The starting design is a nanobody that sets its three binding loops, the CDRs, against a PBP-family phospholipid-binding protein from Bacteroidota. Residues are numbered sequentially along each chain shown, rather than by an antibody scheme.

Target: MKLISSVFKNGETIPKKYTCEGPNISPPLQFIDIPSKTYSLVLTVVDADTLGETPWVHWLVFNIPGTSNGFEEGAVSPGSIEGLCNGNTFGYEGPCPPENKHRYVFKLYALDIVLPLAPESNKETVLKLSKGHVIEEAELVGIYQKEKLIKEKVK

Starting nanobody: QVQLVESGGGLVQPGGSLRLSCAASGFVDDIVIMGWYRQAPGKQRELVARFIAGEIKDYADSVKGRFTISGDNAKNTVYLQMNSLKPEDTAVYYCNAVKILRGPGPGFEEYWGQGTQVTVSS

Folding the sequences together gives this model.
Amino acid sequence: MKLISSVFKNGETIPKKYTCEGPNISPPLQFIDIPSKTYSLVLTVVDADTLGETPWVHWLVFNIPGTSNGFEEGAVSPGSIEGLCNGNTFGYEGPCPPENKHRYVFKLYALDIVLPLAPESNKETVLKLSKGHVIEEAELVGIYQKEKLIKEKVK
Amino acid sequence: QVQLVESGGGLVQPGGSLRLSCAASGFVDDIVIMGWYRQAPGKQRELVARFIAGEIKDYADSVKGRFTISGDNAKNTVYLQMNSLKPEDTAVYYCNAVKILRGPGPGFEEYWGQGTQVTVSS
């Protein structure tokens, strides 16, 4: 199984369009070679370089249909649930690192179950209930540094 | 099939305490959520407390700090300790369990107990 985007490659900069310095919409994603026994998927997006003890959750999508082949820009597959993120919001919150370059880890989990969880569920709850039901995982890493911070560093 | 048996309801004075128990029996493999709902006359059934994946405790705001859910996974049993009871806690309390279904056709099933009456009155 692979997780890719048409707008950035693994380890590349996430375009401004998908960040707090642009329209701040979700990037398009493609899910490739999903295992045949997949009943649902989970997507998480976290800031791996958050200064706190735990990564900041920017996007949580669960009960993605096992028949989904990806997300269009600014959308999720019909039937998907967008769960609670660390900003106390639902849906995609784009990169907005306070300083330096941060890594944003997009992680896709193929599950052999559908989660009996309400939309207000957070990443901890979703992943805890997924434990023992993950068939396969895939990862896509984007990086971002604010343009304002880049200009300040040049000075 | 899963059977749920509740116990511990009754009449208690305001400020008193009760402990509810719910035991699951039958085909109890893959129960992932157990908890308590309540229904007062003329109102909709509402969540009181639930125990998710044997670790995560979820409470209604109206009972936080007064009620405590706990579980015994070896016995497929959950308990609700209700302290500082108020007249507004008067309701029928229902045990709920959610079982994940395996095999073709993904999903889950919910099971409900018959309910136990809790009455808080002087």

The binder's CDR1 and CDR2 face a target helix. Binder V32 rests on target L129, I52 on T125, and I56 on T125 and K128, while binder E55 lies along K128 and forms a salt bridge with it. CDR3 covers a nearby target loop, with V98 and F108 against target P116, I100 against I113, and P106 against V114. Target Y39, on a strand, meets binder P106 and hydrogen-bonds to the backbone of binder G103.

All structures and outcomes here are a model's predictions, plausible but unverified by experiment. Each round mutates the reference, meaning the best design so far, and is judged against it.

## Round 1

Q: What do E55Y, G103W, P106E and F108S together do to binding?

A: They are predicted to weaken it greatly. The variant has no reliable placement, so only the old contacts can guide us. Tyrosine cannot keep E55's salt bridge to target K128, and serine offers target P116 little of F108's surface. Tryptophan adds bulk, and glutamate charge, near target Y39. Any of these could contribute, and the starting design remains the reference.

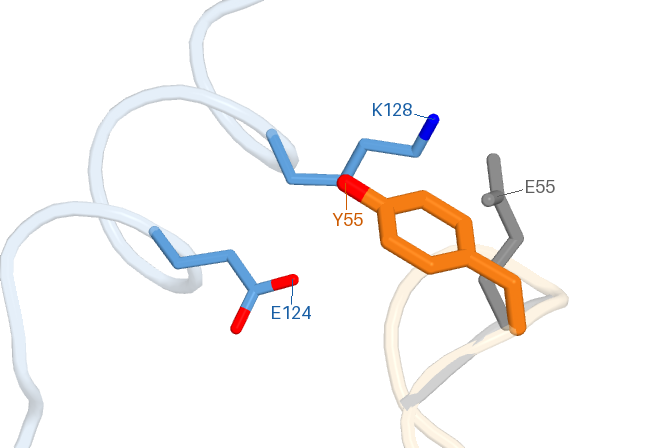
E55Y near target E124 and K128, with the variant laid onto the earlier pose, the old side chain gray, the new one orange and target residues blue. Only one of the repeated predictions is pictured each time, with dashes for its possible hydrogen bonds; the text follows the consensus of the predictions, so the two can differ.

## Round 2

Q: Do A53K, I100V, P106Y and F108Y favour binding or disfavour it?

A: The model says they disfavour it, and none is kept. No trustworthy pose emerges. A53K puts a long, positive side chain beside target K128, which may repel it, and I100V shortens the residue touching target I113. The tyrosines bring hydroxyls to nonpolar contacts with target V114 and P116. The individual effects cannot be separated.

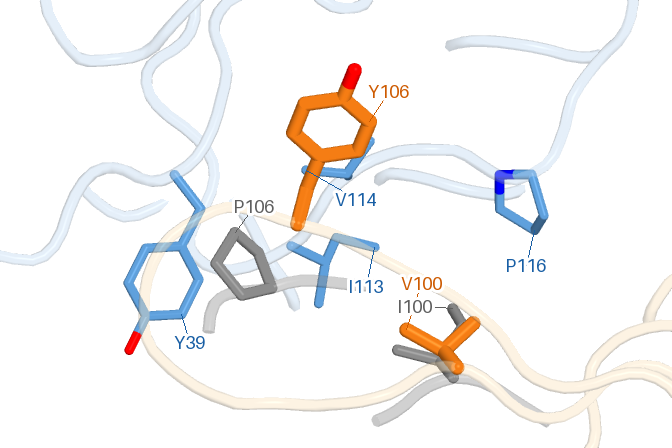
P106Y and I100V, laid onto the earlier pose, with target Y39, I113, V114 and P116.

## Round 3

Q: I am working through a panel of designs and would appreciate your view: do P106G and E109D make the binder stick better?

A: No, predicted binding is much worse, so both are dropped. Binder E109 has no lasting target contact, whereas P106 lies against target Y39 and V114. Glycine removes that ring and loosens the backbone, a possible cause, though the variant cannot be placed well enough to check.

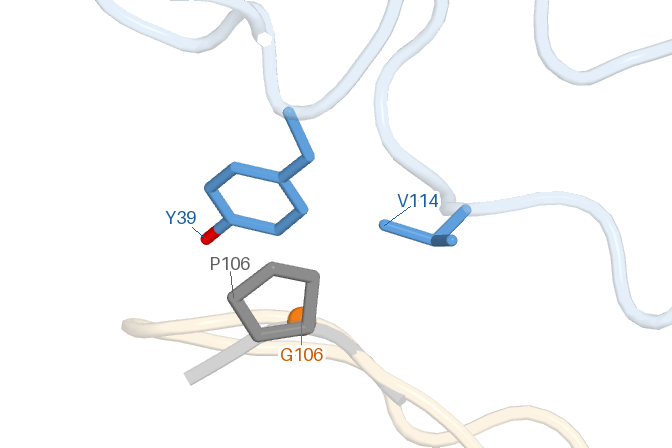
P106G with target Y39 and V114.

## Round 4

Q: How do V32E and R102H alter the way the binder recognises the target?

A: Computed recognition worsens, and the reference stands. V32E puts a charge where valine meets the hydrophobic target L129, which is usually costly. R102H shortens a residue that grazes target H133 and largely removes its charge. With the new pose uncertain, either could be responsible.

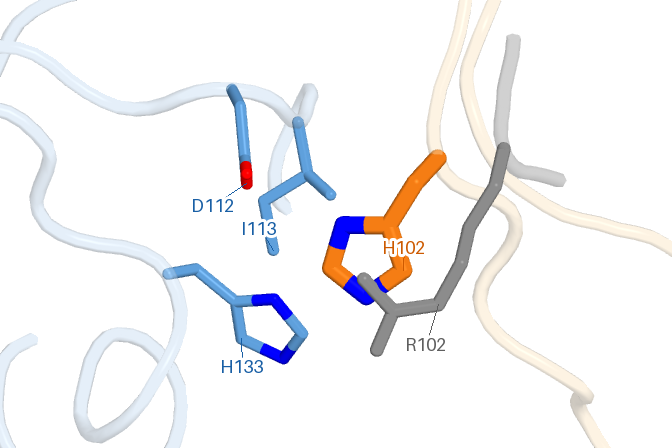
R102H with target D112, I113 and H133.

## Round 5

Q: What does F108L do to binding?

A: It is expected to weaken it sharply, and is discarded. Binder F108 lies against target P116, and with leucine the model finds no convincing pose. Since leucine is also hydrophobic, this lone mutation suggests that greasiness is not enough. Proline rings sit well on flat aromatic faces, which leucine lacks.

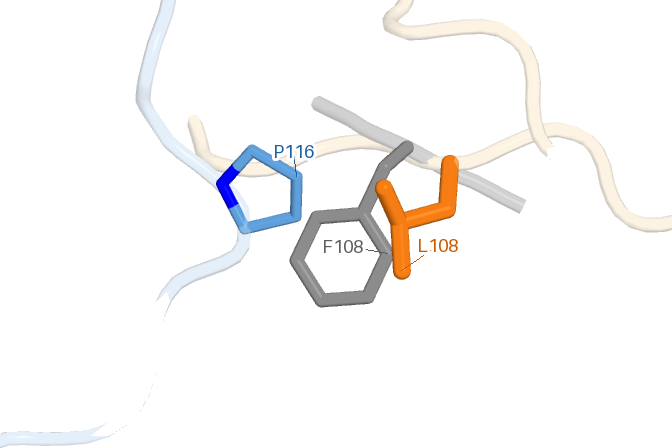
F108L with target P116.

## Round 6

Q: Do V98I and F108W favour binding or disfavour it?

A: They favour it in the prediction, and this variant becomes the reference. Binder I98 keeps valine's contact with target P116, while W108 extends beyond P116 to target V114 and L115. Elsewhere, binder R102 gains a salt bridge to target D112 and a hydrogen bond to H133. A broader aromatic face plausibly seats CDR3 better, although the two mutations share the credit.

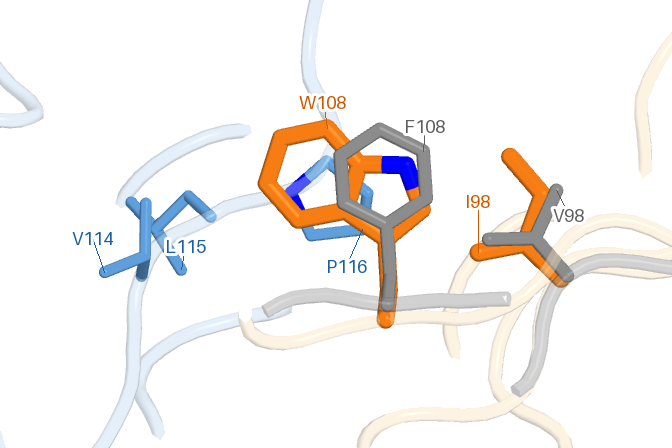
F108W and V98I with target V114, L115 and P116.

## Round 7

Q: Would you expect E55Y, I100Y, R102L and P104F to make the binder stick better?

A: No, modelled binding is worse, and none is carried forward. Binder Y55 still touches target K128 but loses the salt bridge. L102 gives up arginine's links to target D112 and H133, and F104 loses proline's light touch on target Y39. Binder A53 also leaves target L129, and W108 leaves L115.

There are gains: binder Y100 keeps target I113 and P116, reaches H133 and hydrogen-bonds to the L129 backbone, while binder P106 settles on target V114 with a backbone hydrogen bond. The losses, notably the salt bridges, appear to outweigh them.

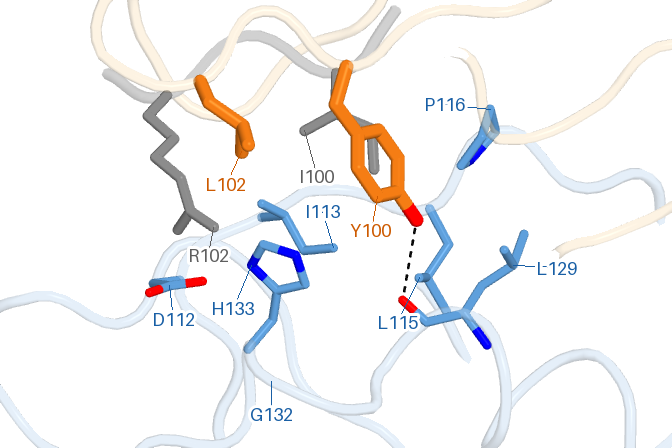
I100Y and R102L with target D112, I113, L115, P116, L129, G132 and H133.

## Round 8

Q: How do A53S and I98L alter recognition of the target?

A: Predicted recognition becomes far worse, so the reference is unchanged. Binder A53 sits against target L129, where serine would add a polar hydroxyl. I98L moves the branch point of a side chain touching target P116. Both spots may be sensitive to small changes, but there is no dependable pose to confirm it.

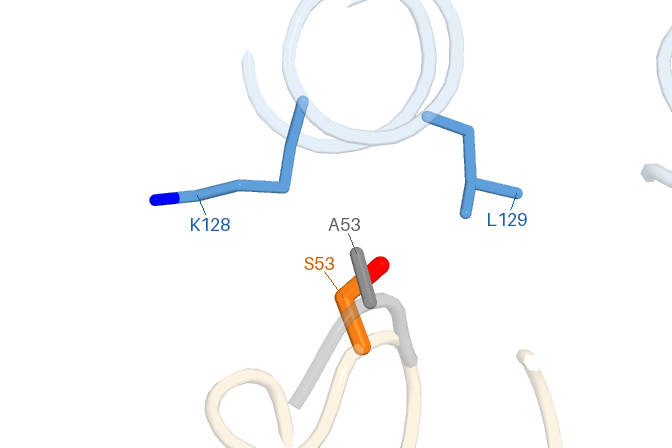
A53S with target K128 and L129.

## Round 9

Q: What do A53Q and P106L do to binding?

A: They weaken computed binding greatly and are set aside. The variant's position is unresolved. Binder P106 now only brushes target V114, while A53 is against target L129, where glutamine may be too large or polar. Lysine, serine and glutamine at 53 all appear in losing variants, hinting that alanine suits it, though none is tested alone.

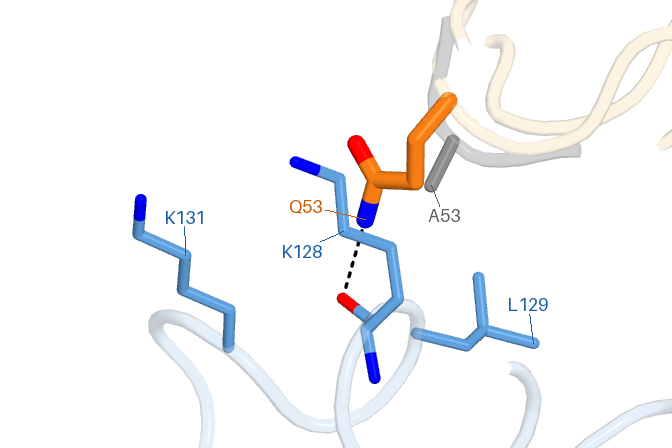
A53Q with target K128, L129 and K131.

## Round 10

Q: Does V32G favour binding or disfavour it?

A: The prediction favours it, and it joins the reference. Glycine gives up most of valine's contact with target L129, but binder I33 and I100 now both reach that leucine, and R102 lies closer along target D112. Removing a side chain seems to make room for neighbouring residues to fit better.

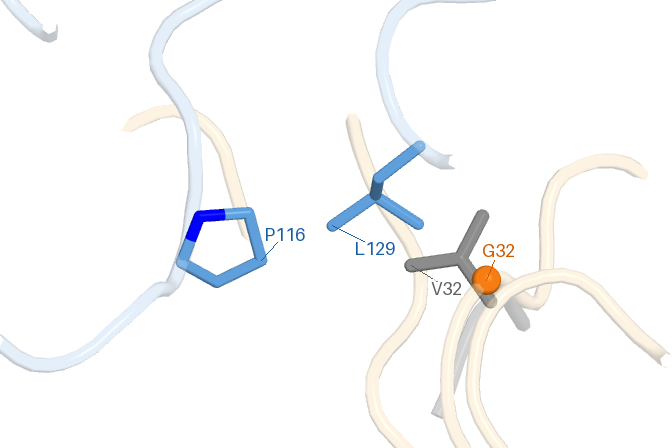
V32G with target P116 and L129.

## Round 11

Q: In your view, does P104L make the binder stick better?

A: No, it is predicted to bind worse and is not kept. In the reference, binder P104 rests on target Y39, which leucine only skims. Binder W108 also loses target V114 and L115. Proline may therefore both fit the tyrosine ring and hold CDR3 in a shape that positions the tryptophan.

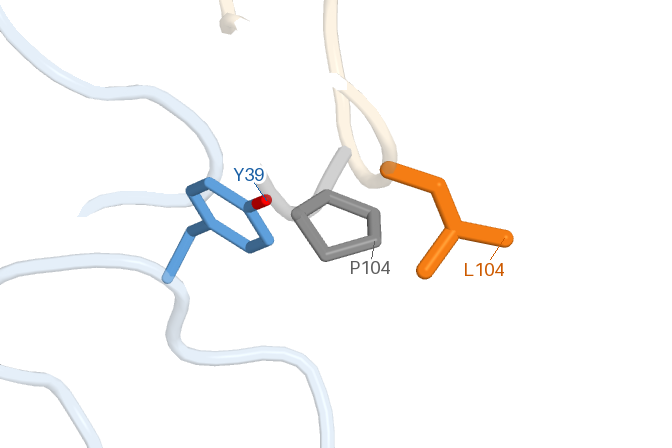
P104L with target Y39.

## Round 12

Q: How does I52L alter recognition of the target?

A: Modelled recognition worsens greatly, so isoleucine stays. Binder I52 sits firmly against target T125, whereas leucine makes only glancing contact with T125 and L117, and binder W108 loses target V114. The two side chains are isomers, so shape is the likely issue: branching next to the backbone seems to suit this spot.

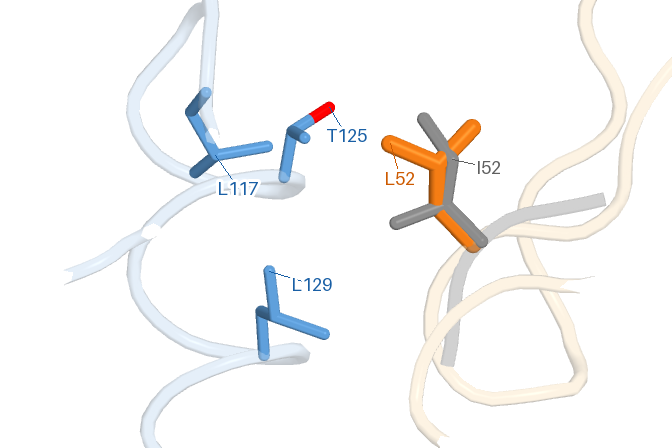
I52L with target L117, T125 and L129.

## Round 13

Q: What do I33E, I52L, P104K and G107H do to binding?

A: They are expected to weaken it severely, and all are dropped. No credible pose is found. I33E brings a charge to target L129, P104K removes the proline on target Y39, and G107H adds bulk near target V114. I52L is already costly alone, so this round says little about the others.

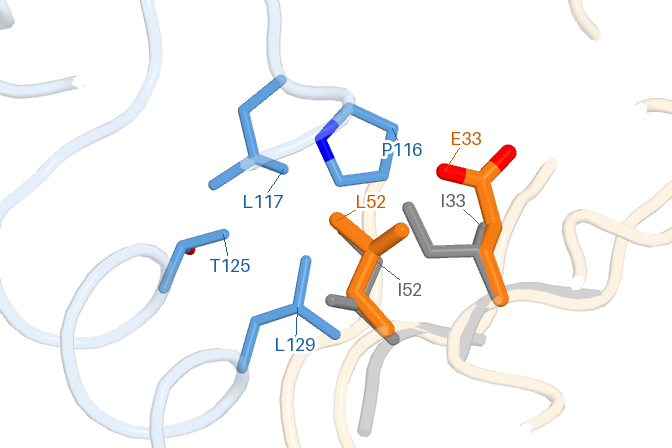
I52L and I33E, laid onto the earlier pose, with target P116, L117, T125 and L129.

## Round 14

Q: Do D58E and E109D favour binding or disfavour it?

A: Neither, it seems: predicted binding is about the same, and the reference stays. The longer binder E58 just reaches target T125, while position 109 has no persistent target contact with either acid. Binder I52 gains target L129, and R102 loses a hydrogen bond to the backbone of target G132. These shifts may cancel, and both mutations preserve charge at peripheral positions.

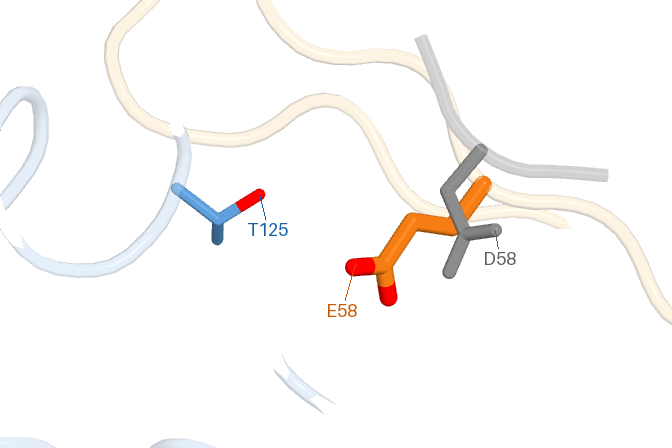
D58E with target T125.

## Round 15

Q: Would you expect D58E, G103D, P106R and E109D to make the binder stick better?

A: Yes, computed binding improves, and all four enter the reference. Binder D103 loses glycine's backbone hydrogen bond to target D112 and only grazes Y39. Position 106 has no stable target contact before or after. E58, D109, I52 and R102 show the same changes as in round 14. That comparison points to G103D, P106R or their combination with the rest, but the contacts do not explain the gain.

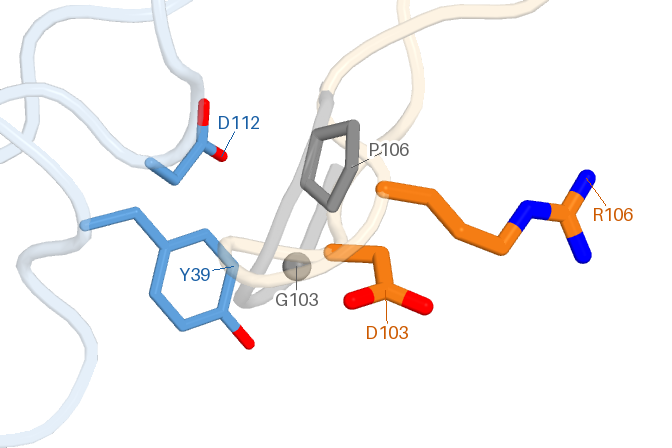
G103D and P106R with target Y39 and D112.

## What the target wants

The best design overall is that of round 15, carrying V32G, D58E, V98I, G103D, P106R, F108W and E109D. It is predicted to bind far better than the start, with moderate confidence in its interface.

Final nanobody: QVQLVESGGGLVQPGGSLRLSCAASGFVDDIGIMGWYRQAPGKQRELVARFIAGEIKEYADSVKGRFTISGDNAKNTVYLQMNSLKPEDTAVYYCNAIKILRDPGRGWDEYWGQGTQVTVSS

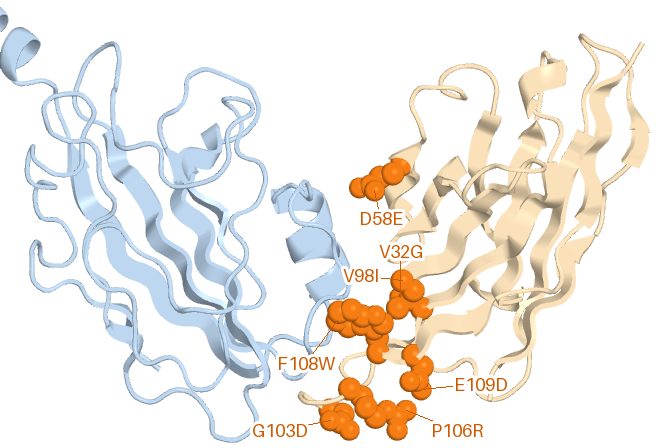
The final complex, with the target pale blue, the binder pale orange and side chains that differ from the start as orange spheres.

The predictions favour a closely fitted hydrophobic centre. Binder W108 gives target V114, L115 and P116 a broad aromatic face, while I33, I98 and I100 also surround P116. Target L129 is covered by binder I33, I52, A53 and I100, apparently helped by glycine at 32. Binder I52 and I56 lie over target T125, and P104 meets target Y39.

Around that centre, the favoured designs pair opposite charges: binder E55 with target K128, and binder R102 with target D112, plus a hydrogen bond to H133. Binder positions 58 and 109 appear to accept either acid.

The clearest things to avoid are leucines at binder 52, 104 and 108, each predicted to hurt on its own. Combined mutations also caution, less firmly, against giving up the salt bridges or placing polar or charged side chains at binder 32, 33 and 53, beside target L129.